# Side-chain edits in a minibinder against a CheW-like protein

The target was a CheW-like domain-containing protein from unclassified candidate division NC10.

Target sequence: MMADPLALEVLCFRLGGILWGIEAEQVDRIARPEETLDDPLLDPARVLGVAPRDSTSGQRLLLRPGAARVVLPVDEILDLVSLSTNDLAALPPLIAGALPDERIWGVGKMGDEVLLLLDVATLCGAKTQAGDMAGREEG

Starting binder sequence: SKRRMRRIKRLIERLRKEQKFFDENYDKIYEVFSKLNFGISREKFQDLFDPPQEIWEKEIEKLEALAAKMAKQ

Predicted structure:
Amino acid sequence: MMADPLALEVLCFRLGGILWGIEAEQVDRIARPEETLDDPLLDPARVLGVAPRDSTSGQRLLLRPGAARVVLPVDEILDLVSLSTNDLAALPPLIAGALPDERIWGVGKMGDEVLLLLDVATLCGAKTQAGDMAGREEG
Amino acid sequence: SKRRMRRIKRLIERLRKEQKFFDENYDKIYEVFSKLNFGISREKFQDLFDPPQEIWEKEIEKLEALAAKMAKQ
């Protein structure tokens, strides 16, 4: 009952002092450090409410929430982990309703740490309406 | 219906599991969420997190009452 053979494969990363997770299926790849990308760039402060750390040596995730591809700058990409249904939980309705939308849909447990689970499709919808495209340079 | 009752029982089991997860990890979860900045005051944010156990219990009670009503039909 508590064990679930359909574990969720999650790519873990740090951003803004928080541990995050994205379903591996929604991740296209990790950008190379000096790669030029013309895909839209998400601004973590506007879409996730966190600021990147002071480091300028962060990494970039290429995400594919559907046919389109977007870039999310992160502080550090950690690992691909398998979370069973016993290691994750959806947000309670009251807490979920207080957030802007359902871009953060759950929490996971990895050892002694808690991570926030991100829905990339919802995140991309919010950035389109808000116009938070950091790739414009001027901001 | 027996099928609907089984879905309700599975929902109750899932909610109890999620409640336990939040109870056991509440401080860590609260700390992580407190770092987010979505323009909500800290006072309002703390109010949303203080009664998550009560929210879970009320939802479970509603589903248990529904299951009991369906079992008598």

All structures and outcomes described here were predicted by a structural model and, though plausible, have not been verified by experiment.

## Step 1: E18D

The edit E18D shortened a glutamate in the binder's first helix that only grazed target A89 and A90. It was computed to be favorable relative to the starting design, and the variant became the incumbent. D18 rested against target A89, suggesting that the shorter side chain fitted more closely to this strand.

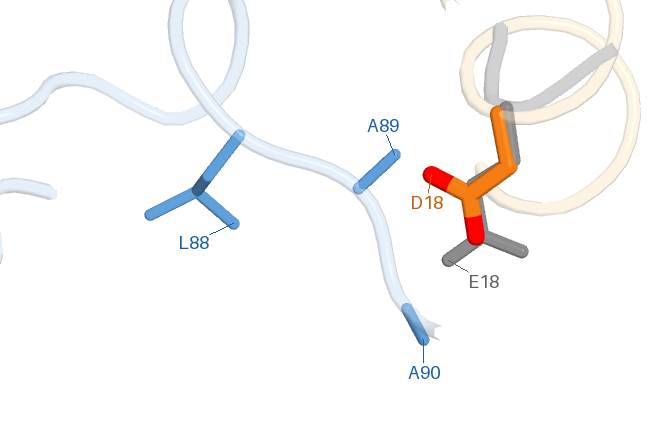
Binder edit E18D, with the old side chain in gray, the new one in orange and target L88, A89 and A90 in blue. The close-ups each come from a single predicted structure, whose polar contacts are dashed; the text counts only contacts that most of the models share.

## Step 2: L36Y, F38I, L48W and I55D

L36Y and F38I altered the binder's loop, and L48W and I55D its second helix. L36 had touched target I18, W20 and L116, and F38 target L48, L99, P100 and I104. Binder L48 and I55 had both met target L94, the former also A98.

The combination was computed to be strongly unfavorable and was discarded. Y36 reached target V50 and I104 as well, I38 had no stable partner, and W48 kept only A98. D55 placed a charge against the nonpolar L94, a plausible cost, although no edit could be blamed individually.

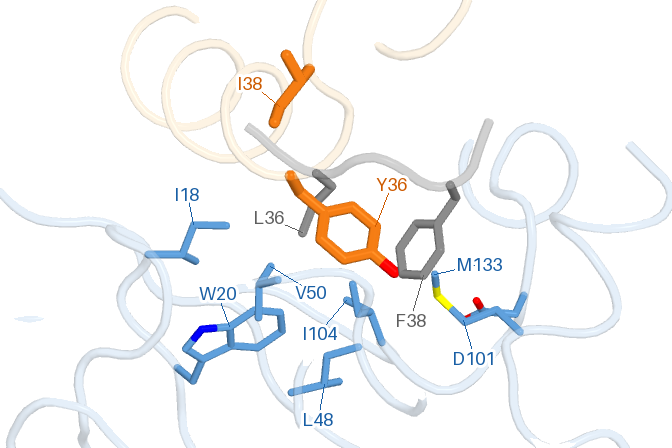
Binder edits L36Y and F38I among target residues including I18, W20, L48, V50 and I104.

## Step 3: I40L and P52T

I40L changed a binder loop residue that brushed target A98, and P52T replaced a second-helix proline with no lasting target contact. Computed to be favorable, both edits entered the incumbent. L40 made no stable contact, but T52 met target P92, and binder P51 replaced binder L48 against target L94. The second helix may have settled into a better position.

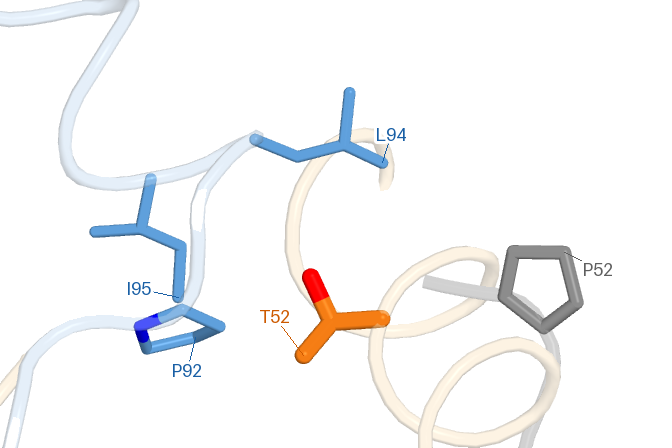
Binder edit P52T near target P92, L94 and I95, with the old binder superimposed on the new pose.

## Step 4: Q46R

Q46R added a positive charge to the binder's second helix, where the glutamine had no regular target partner. The edit was computed to be neutral and was not kept. The arginine also stayed clear of the target, which probably explained the indifference.

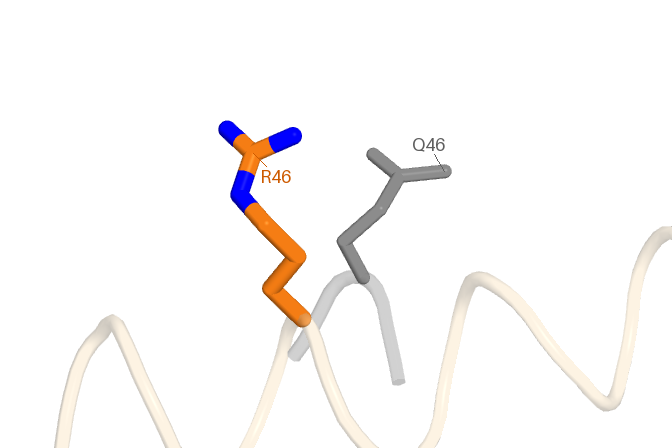
Binder edit Q46R, with no target residue near enough to be drawn.

## Step 5: F21M and W56F

F21M and W56F replaced aromatic residues in the binder's first and second helices. F21 had lain across target D87 to A89 and V107 to K109, and W56 against P92. No appreciable change was computed, so the incumbent stood. M21 lost target D87 and L88, while F56 held P92. New hydrogen bonds from binder R14 to the backbone of target T85 and L88 may have offset the reduced coverage.

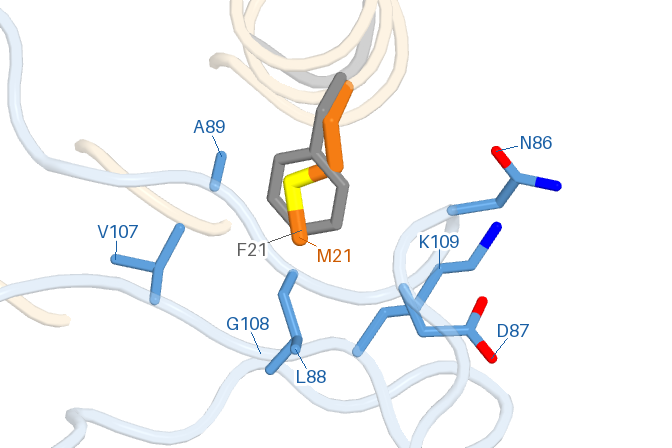
Binder edit F21M beside target N86 to A89 and V107 to K109.

## Step 6: K17R

In the binder's first helix, K17R replaced a lysine hydrogen-bonded to target T85. The result was computed to be level with the incumbent, which was retained. R17 leaned on target T85 and N86 without that bond, apparently an even exchange.

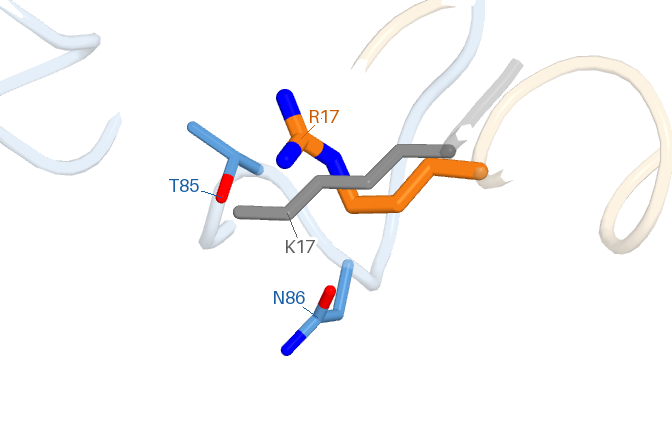
Binder edit K17R next to target T85 and N86.

## Step 7: I29L and F38Y

I29L changed a first-helix binder residue touching target V114, and F38Y added a hydroxyl to the loop ring lying against target L99 and P100. Together they were computed to be favorable and were carried forward.

L29 spanned target V107 and V114, and binder K17 bonded to the backbone of target T85 and L88. Y38, however, had no persistent contact, and binder N37 lost its backbone bond to target G49. Leucine generally suits a helix better than isoleucine and may have fitted the valines better, but its contribution was not isolated.

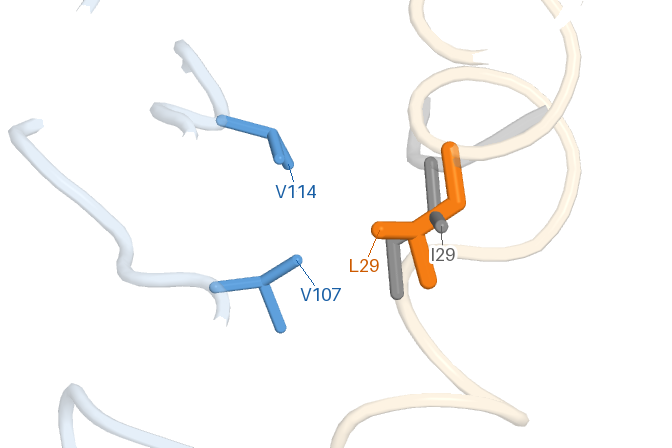
Binder edit I29L facing target V107 and V114.

## Step 8: V32T

V32T introduced a hydroxyl where the binder's first helix met target L116. Its computed effect was negligible, and valine stayed. T32 preserved the contact, presumably because threonine has nearly the same branched shape.

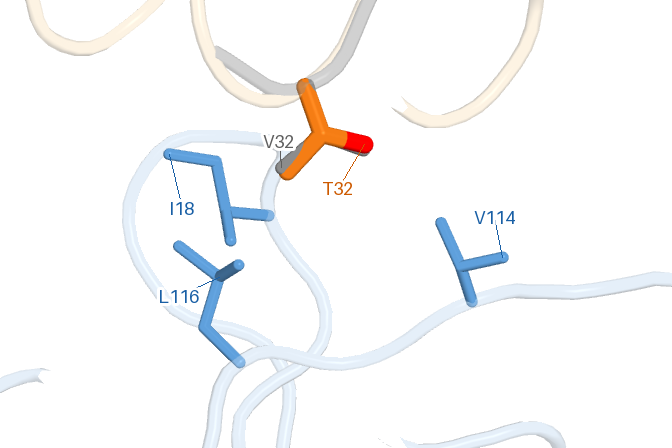
Binder edit V32T with target I18, V114 and L116.

## Step 9: K17L and P51K

K17L was paired with P51K. Binder K17 had touched target T85 and N86 and bonded to the backbone of T85 and L88, while P51, in the second helix, had rested on target L94. The pair was computed to be neutral and was set aside. Both new side chains made only glancing contact, but binder R14 took over the backbone bonds and binder I55 met L94, so neighbors seemed to compensate.

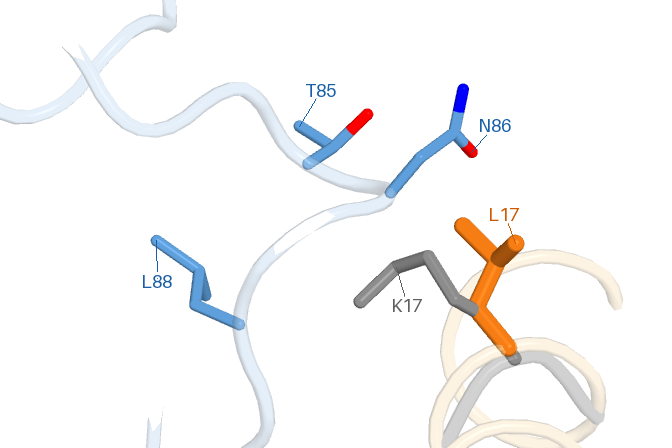
Binder edit K17L near target T85, N86 and L88.

## Step 10: P51K

P51K alone removed the binder proline lying on target L94. This too was computed to make little difference, leaving the incumbent in place. K51 only skimmed L94, and binder I55 again made contact there, suggesting that either position could cover this leucine.

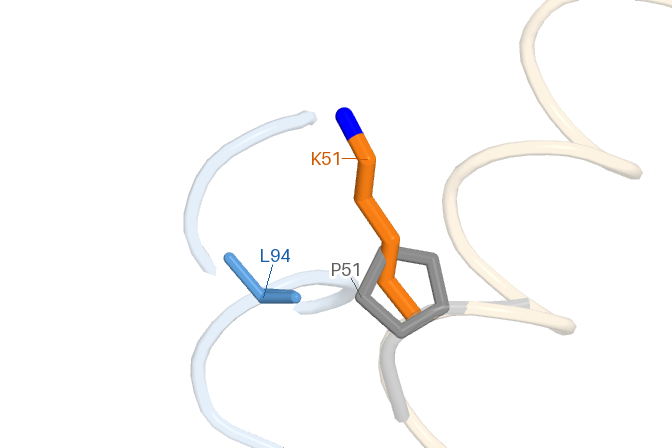
Binder edit P51K beside target L94.

## Step 11: D18G and F33M

D18G and F33M both lay in the binder's first helix. D18 had touched target A89, and F33 a hydrophobic patch formed by target L91, I95, L99, V107 and L116. The variant was computed to be unfavorable and was dropped. M33 reached only I95 and L99, and G18 scarcely met A89. Either the loss of the broad ring or glycine's tendency to loosen a helix could have been responsible.

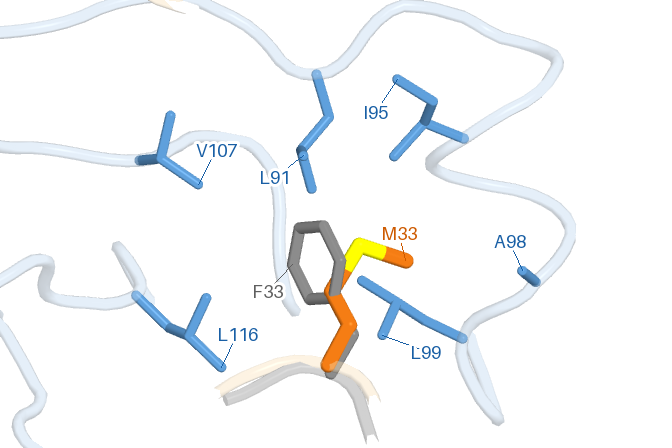
Binder edit F33M amid target L91, I95, A98, L99, V107 and L116.

## Step 12: K17I and K28R

K17I and K28R replaced first-helix binder lysines. K17 had bonded to the target backbone at T85 and L88, and K28 to that of D112 while also touching V114. The edits were computed to be neither favorable nor unfavorable and were not adopted. I17 lost the bonds, whereas R28 kept the lysine's contacts, with its charge near the similarly positive target K109. The bonds from position 17 appeared dispensable.

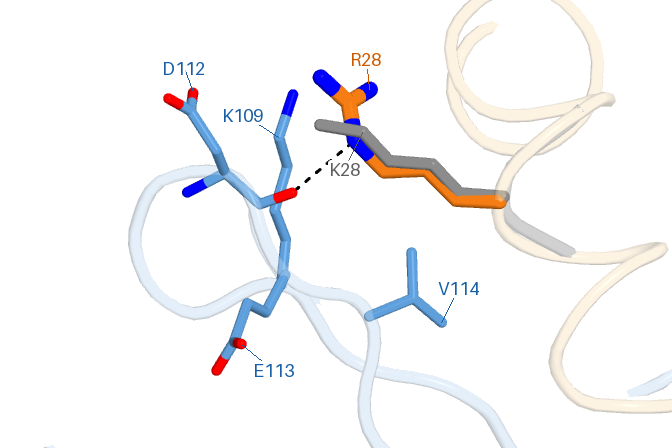
Binder edit K28R near target K109, D112, E113 and V114.

## Step 13: D18N and V32T

D18N removed the binder's charge next to target A89, and V32T again replaced the valine on target L116. With the computed outcome essentially unchanged, the incumbent remained. Both contacts survived, and N18 added a hydrogen bond to the backbone of target A90. Binder K17 meanwhile exchanged its backbone bonds for a bond to target N86, so gains and losses may have cancelled.

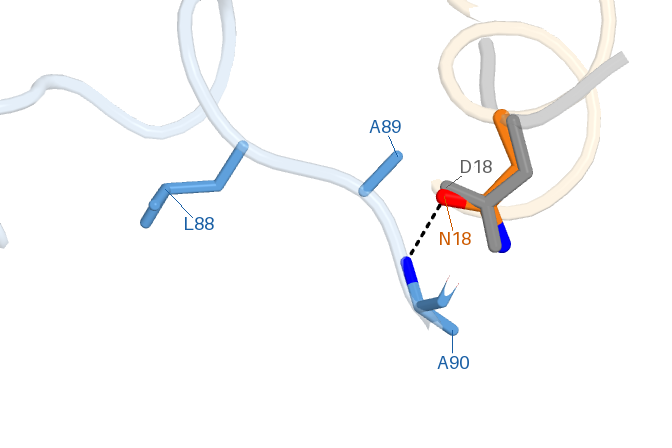
Binder edit D18N alongside target L88, A89 and A90.

## Step 14: N25Y, K28W, V32M and L36F

N25Y, K28W, V32M and L36F enlarged side chains along the binder's first helix and into its loop. N25 had hydrogen-bonded to target K109 and K28 to the backbone of target D112. V32 had touched target L116, and L36 target I18, W20, P100 and L116.

This set was computed to be strongly unfavorable and was rejected. The binder could no longer be placed reliably on the target, so no new contacts could be assigned. The combined bulk may have overfilled a closely fitting face while removing its polar anchors.

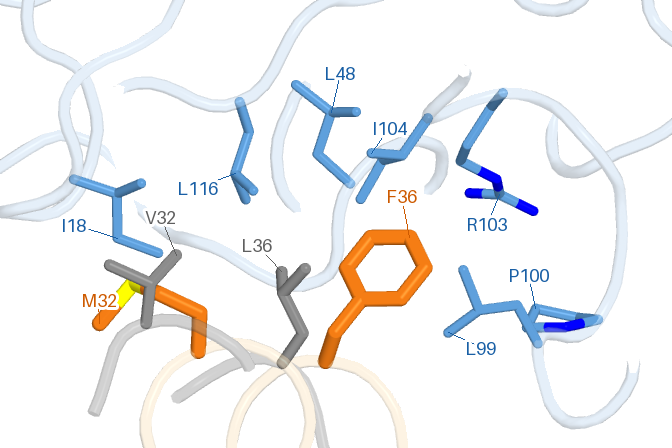
Binder edits L36F and V32M with target residues including I18, L99, P100 and L116.

## Step 15: K17R and F22L

K17R returned alongside F22L in the binder's first helix. K17 had bonded to the target backbone at T85 and L88, and F22 had contacted target A89, P92, I95 and V107. Computed to be unfavorable, the pair was not retained. R17 lost those bonds, and L22 kept only A89 and P92. Because K17R alone had been neutral in an earlier incumbent, the missing ring at position 22 was the likelier cause.

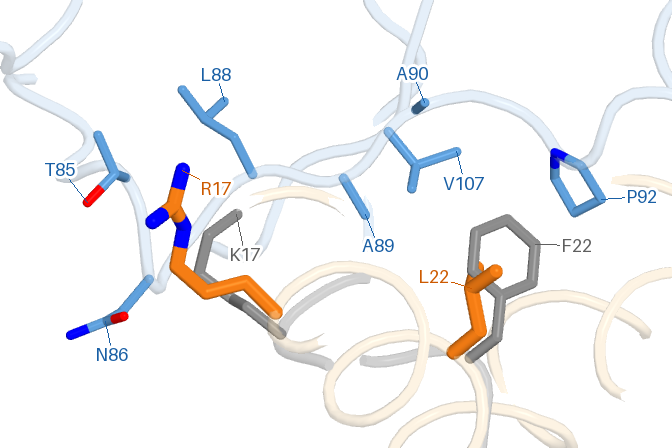
Binder edits F22L and K17R near target residues including T85, N86, A89, P92 and V107.

## Step 16: I12V, K17L, Y30A and F49L

I12V, K17L and Y30A changed the binder's first helix, and F49L its second. I12 and Y30 had no consistent target partners, K17 held the backbone of target T85 and L88, and F49 lightly touched target I95. The group was computed to be favorable and gave the new incumbent.

V12 and A30 stayed off the target, and L17 and L49 made only marginal contact. Binder R14 assumed the backbone bonds, and binder V32 gained target I18. The same handover to R14 had accompanied a neutral result in step 9, so the contacts did not clearly explain the gain.

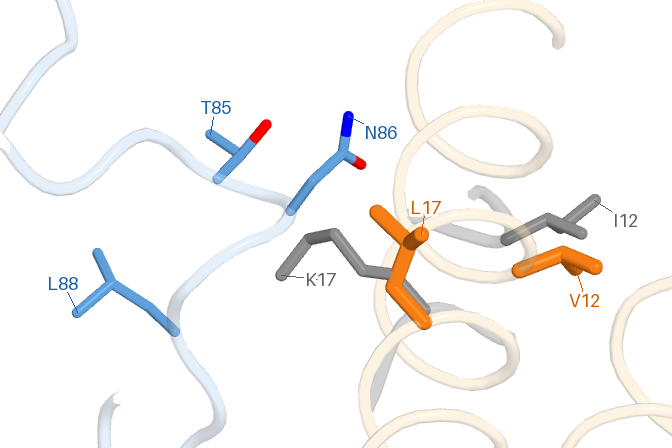
Binder edits K17L and I12V with target T85, N86 and L88.

## Step 17: Q46R

Q46R was repeated in this incumbent, where the binder glutamine still lacked a stable target contact. This time it was computed to be unfavorable, and glutamine was kept. R46 found no partner either, while binder F33 lost target L91 and binder Y38 lost its contact and hydrogen bond with target G49. Any effect was presumably indirect and dependent on the surrounding sequence.

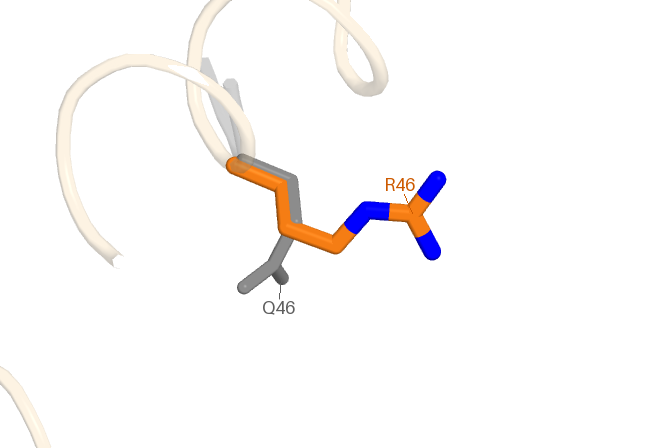
Binder edit Q46R, with no target residue within drawing range.

## Step 18: Q19K and R42K

Q19K in the binder's first helix and R42K in its second changed residues with no sustained target contact. The computed result was neutral, and neither was adopted. Both lysines remained outside the interface, probably facing solvent.

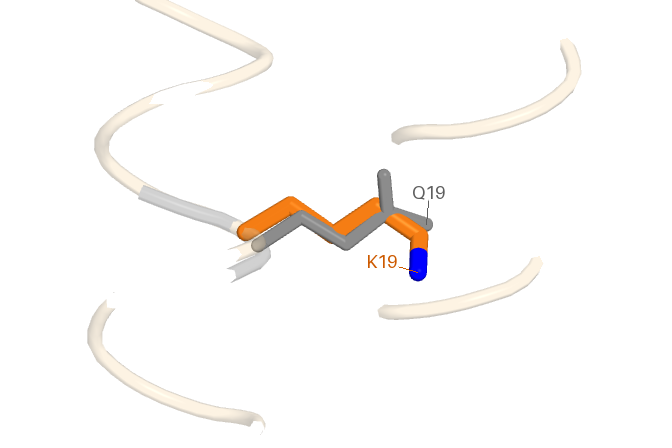
Binder edit Q19K, with no target residue close enough to appear.

## The resulting design

The best design was the incumbent from step 16, carrying I12V, K17L, E18D, I29L, Y30A, F38Y, I40L, F49L and P52T. It was computed to be far more favorable than the start, and its interface was predicted with confidence.

Final binder sequence: SKRRMRRIKRLVERLRLDQKFFDENYDKLAEVFSKLNYGLSREKFQDLLDPTQEIWEKEIEKLEALAAKMAKQ

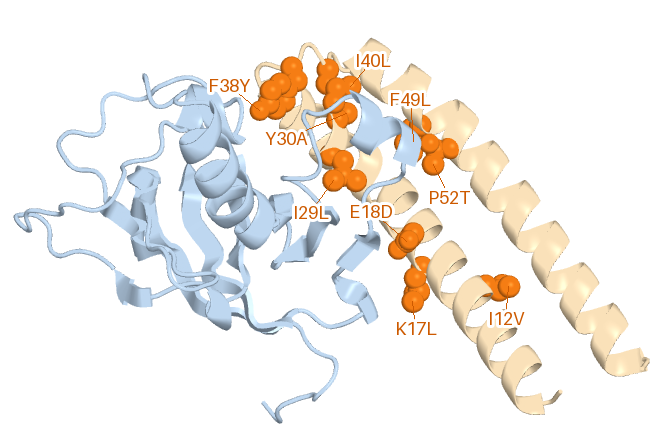
The final complex, with the target in pale blue, the binder in pale orange and side chains differing from the start as orange spheres.

## What the predictions favored

The predictions favored a hydrophobic first-helix face with aromatic rings at binder positions 22 and 33: F22 against target A89, P92 and V107, and F33 against target L91, L99, V107 and L116. Variants lacking either ring fared worse, although each carried another edit. F21 covered the neighboring strands but appeared to tolerate methionine. Moderately sized L29, V32 and L36 completed this surface over target V114, L116, I18 and W20, with threonine acceptable at 32. At position 18, aspartate was preferred to the longer glutamate.

Hydrogen bonds framed that core, from binder N25 to target K109, and from binder R14, K28, K35 and the loop pair N37 and Y38 to the target backbone at T85 and L88, D112, G17 and G49, respectively. The second helix covered target P92, L94 and I95 with the uncharged F45, L48, P51, T52 and W56, while binder positions 17, 19 and 42 tolerated substitution.

The predictions argued against enlarging binder positions 25, 28, 32 and 36 together, and against the combined loop and second-helix changes that set an aspartate on target L94. Both strongly unfavorable variants had an aromatic residue at 36, making leucine the safer choice, though this was never tested alone. Arginine at 46 was also best avoided, being neutral in one background and unfavorable in another despite lying off the interface.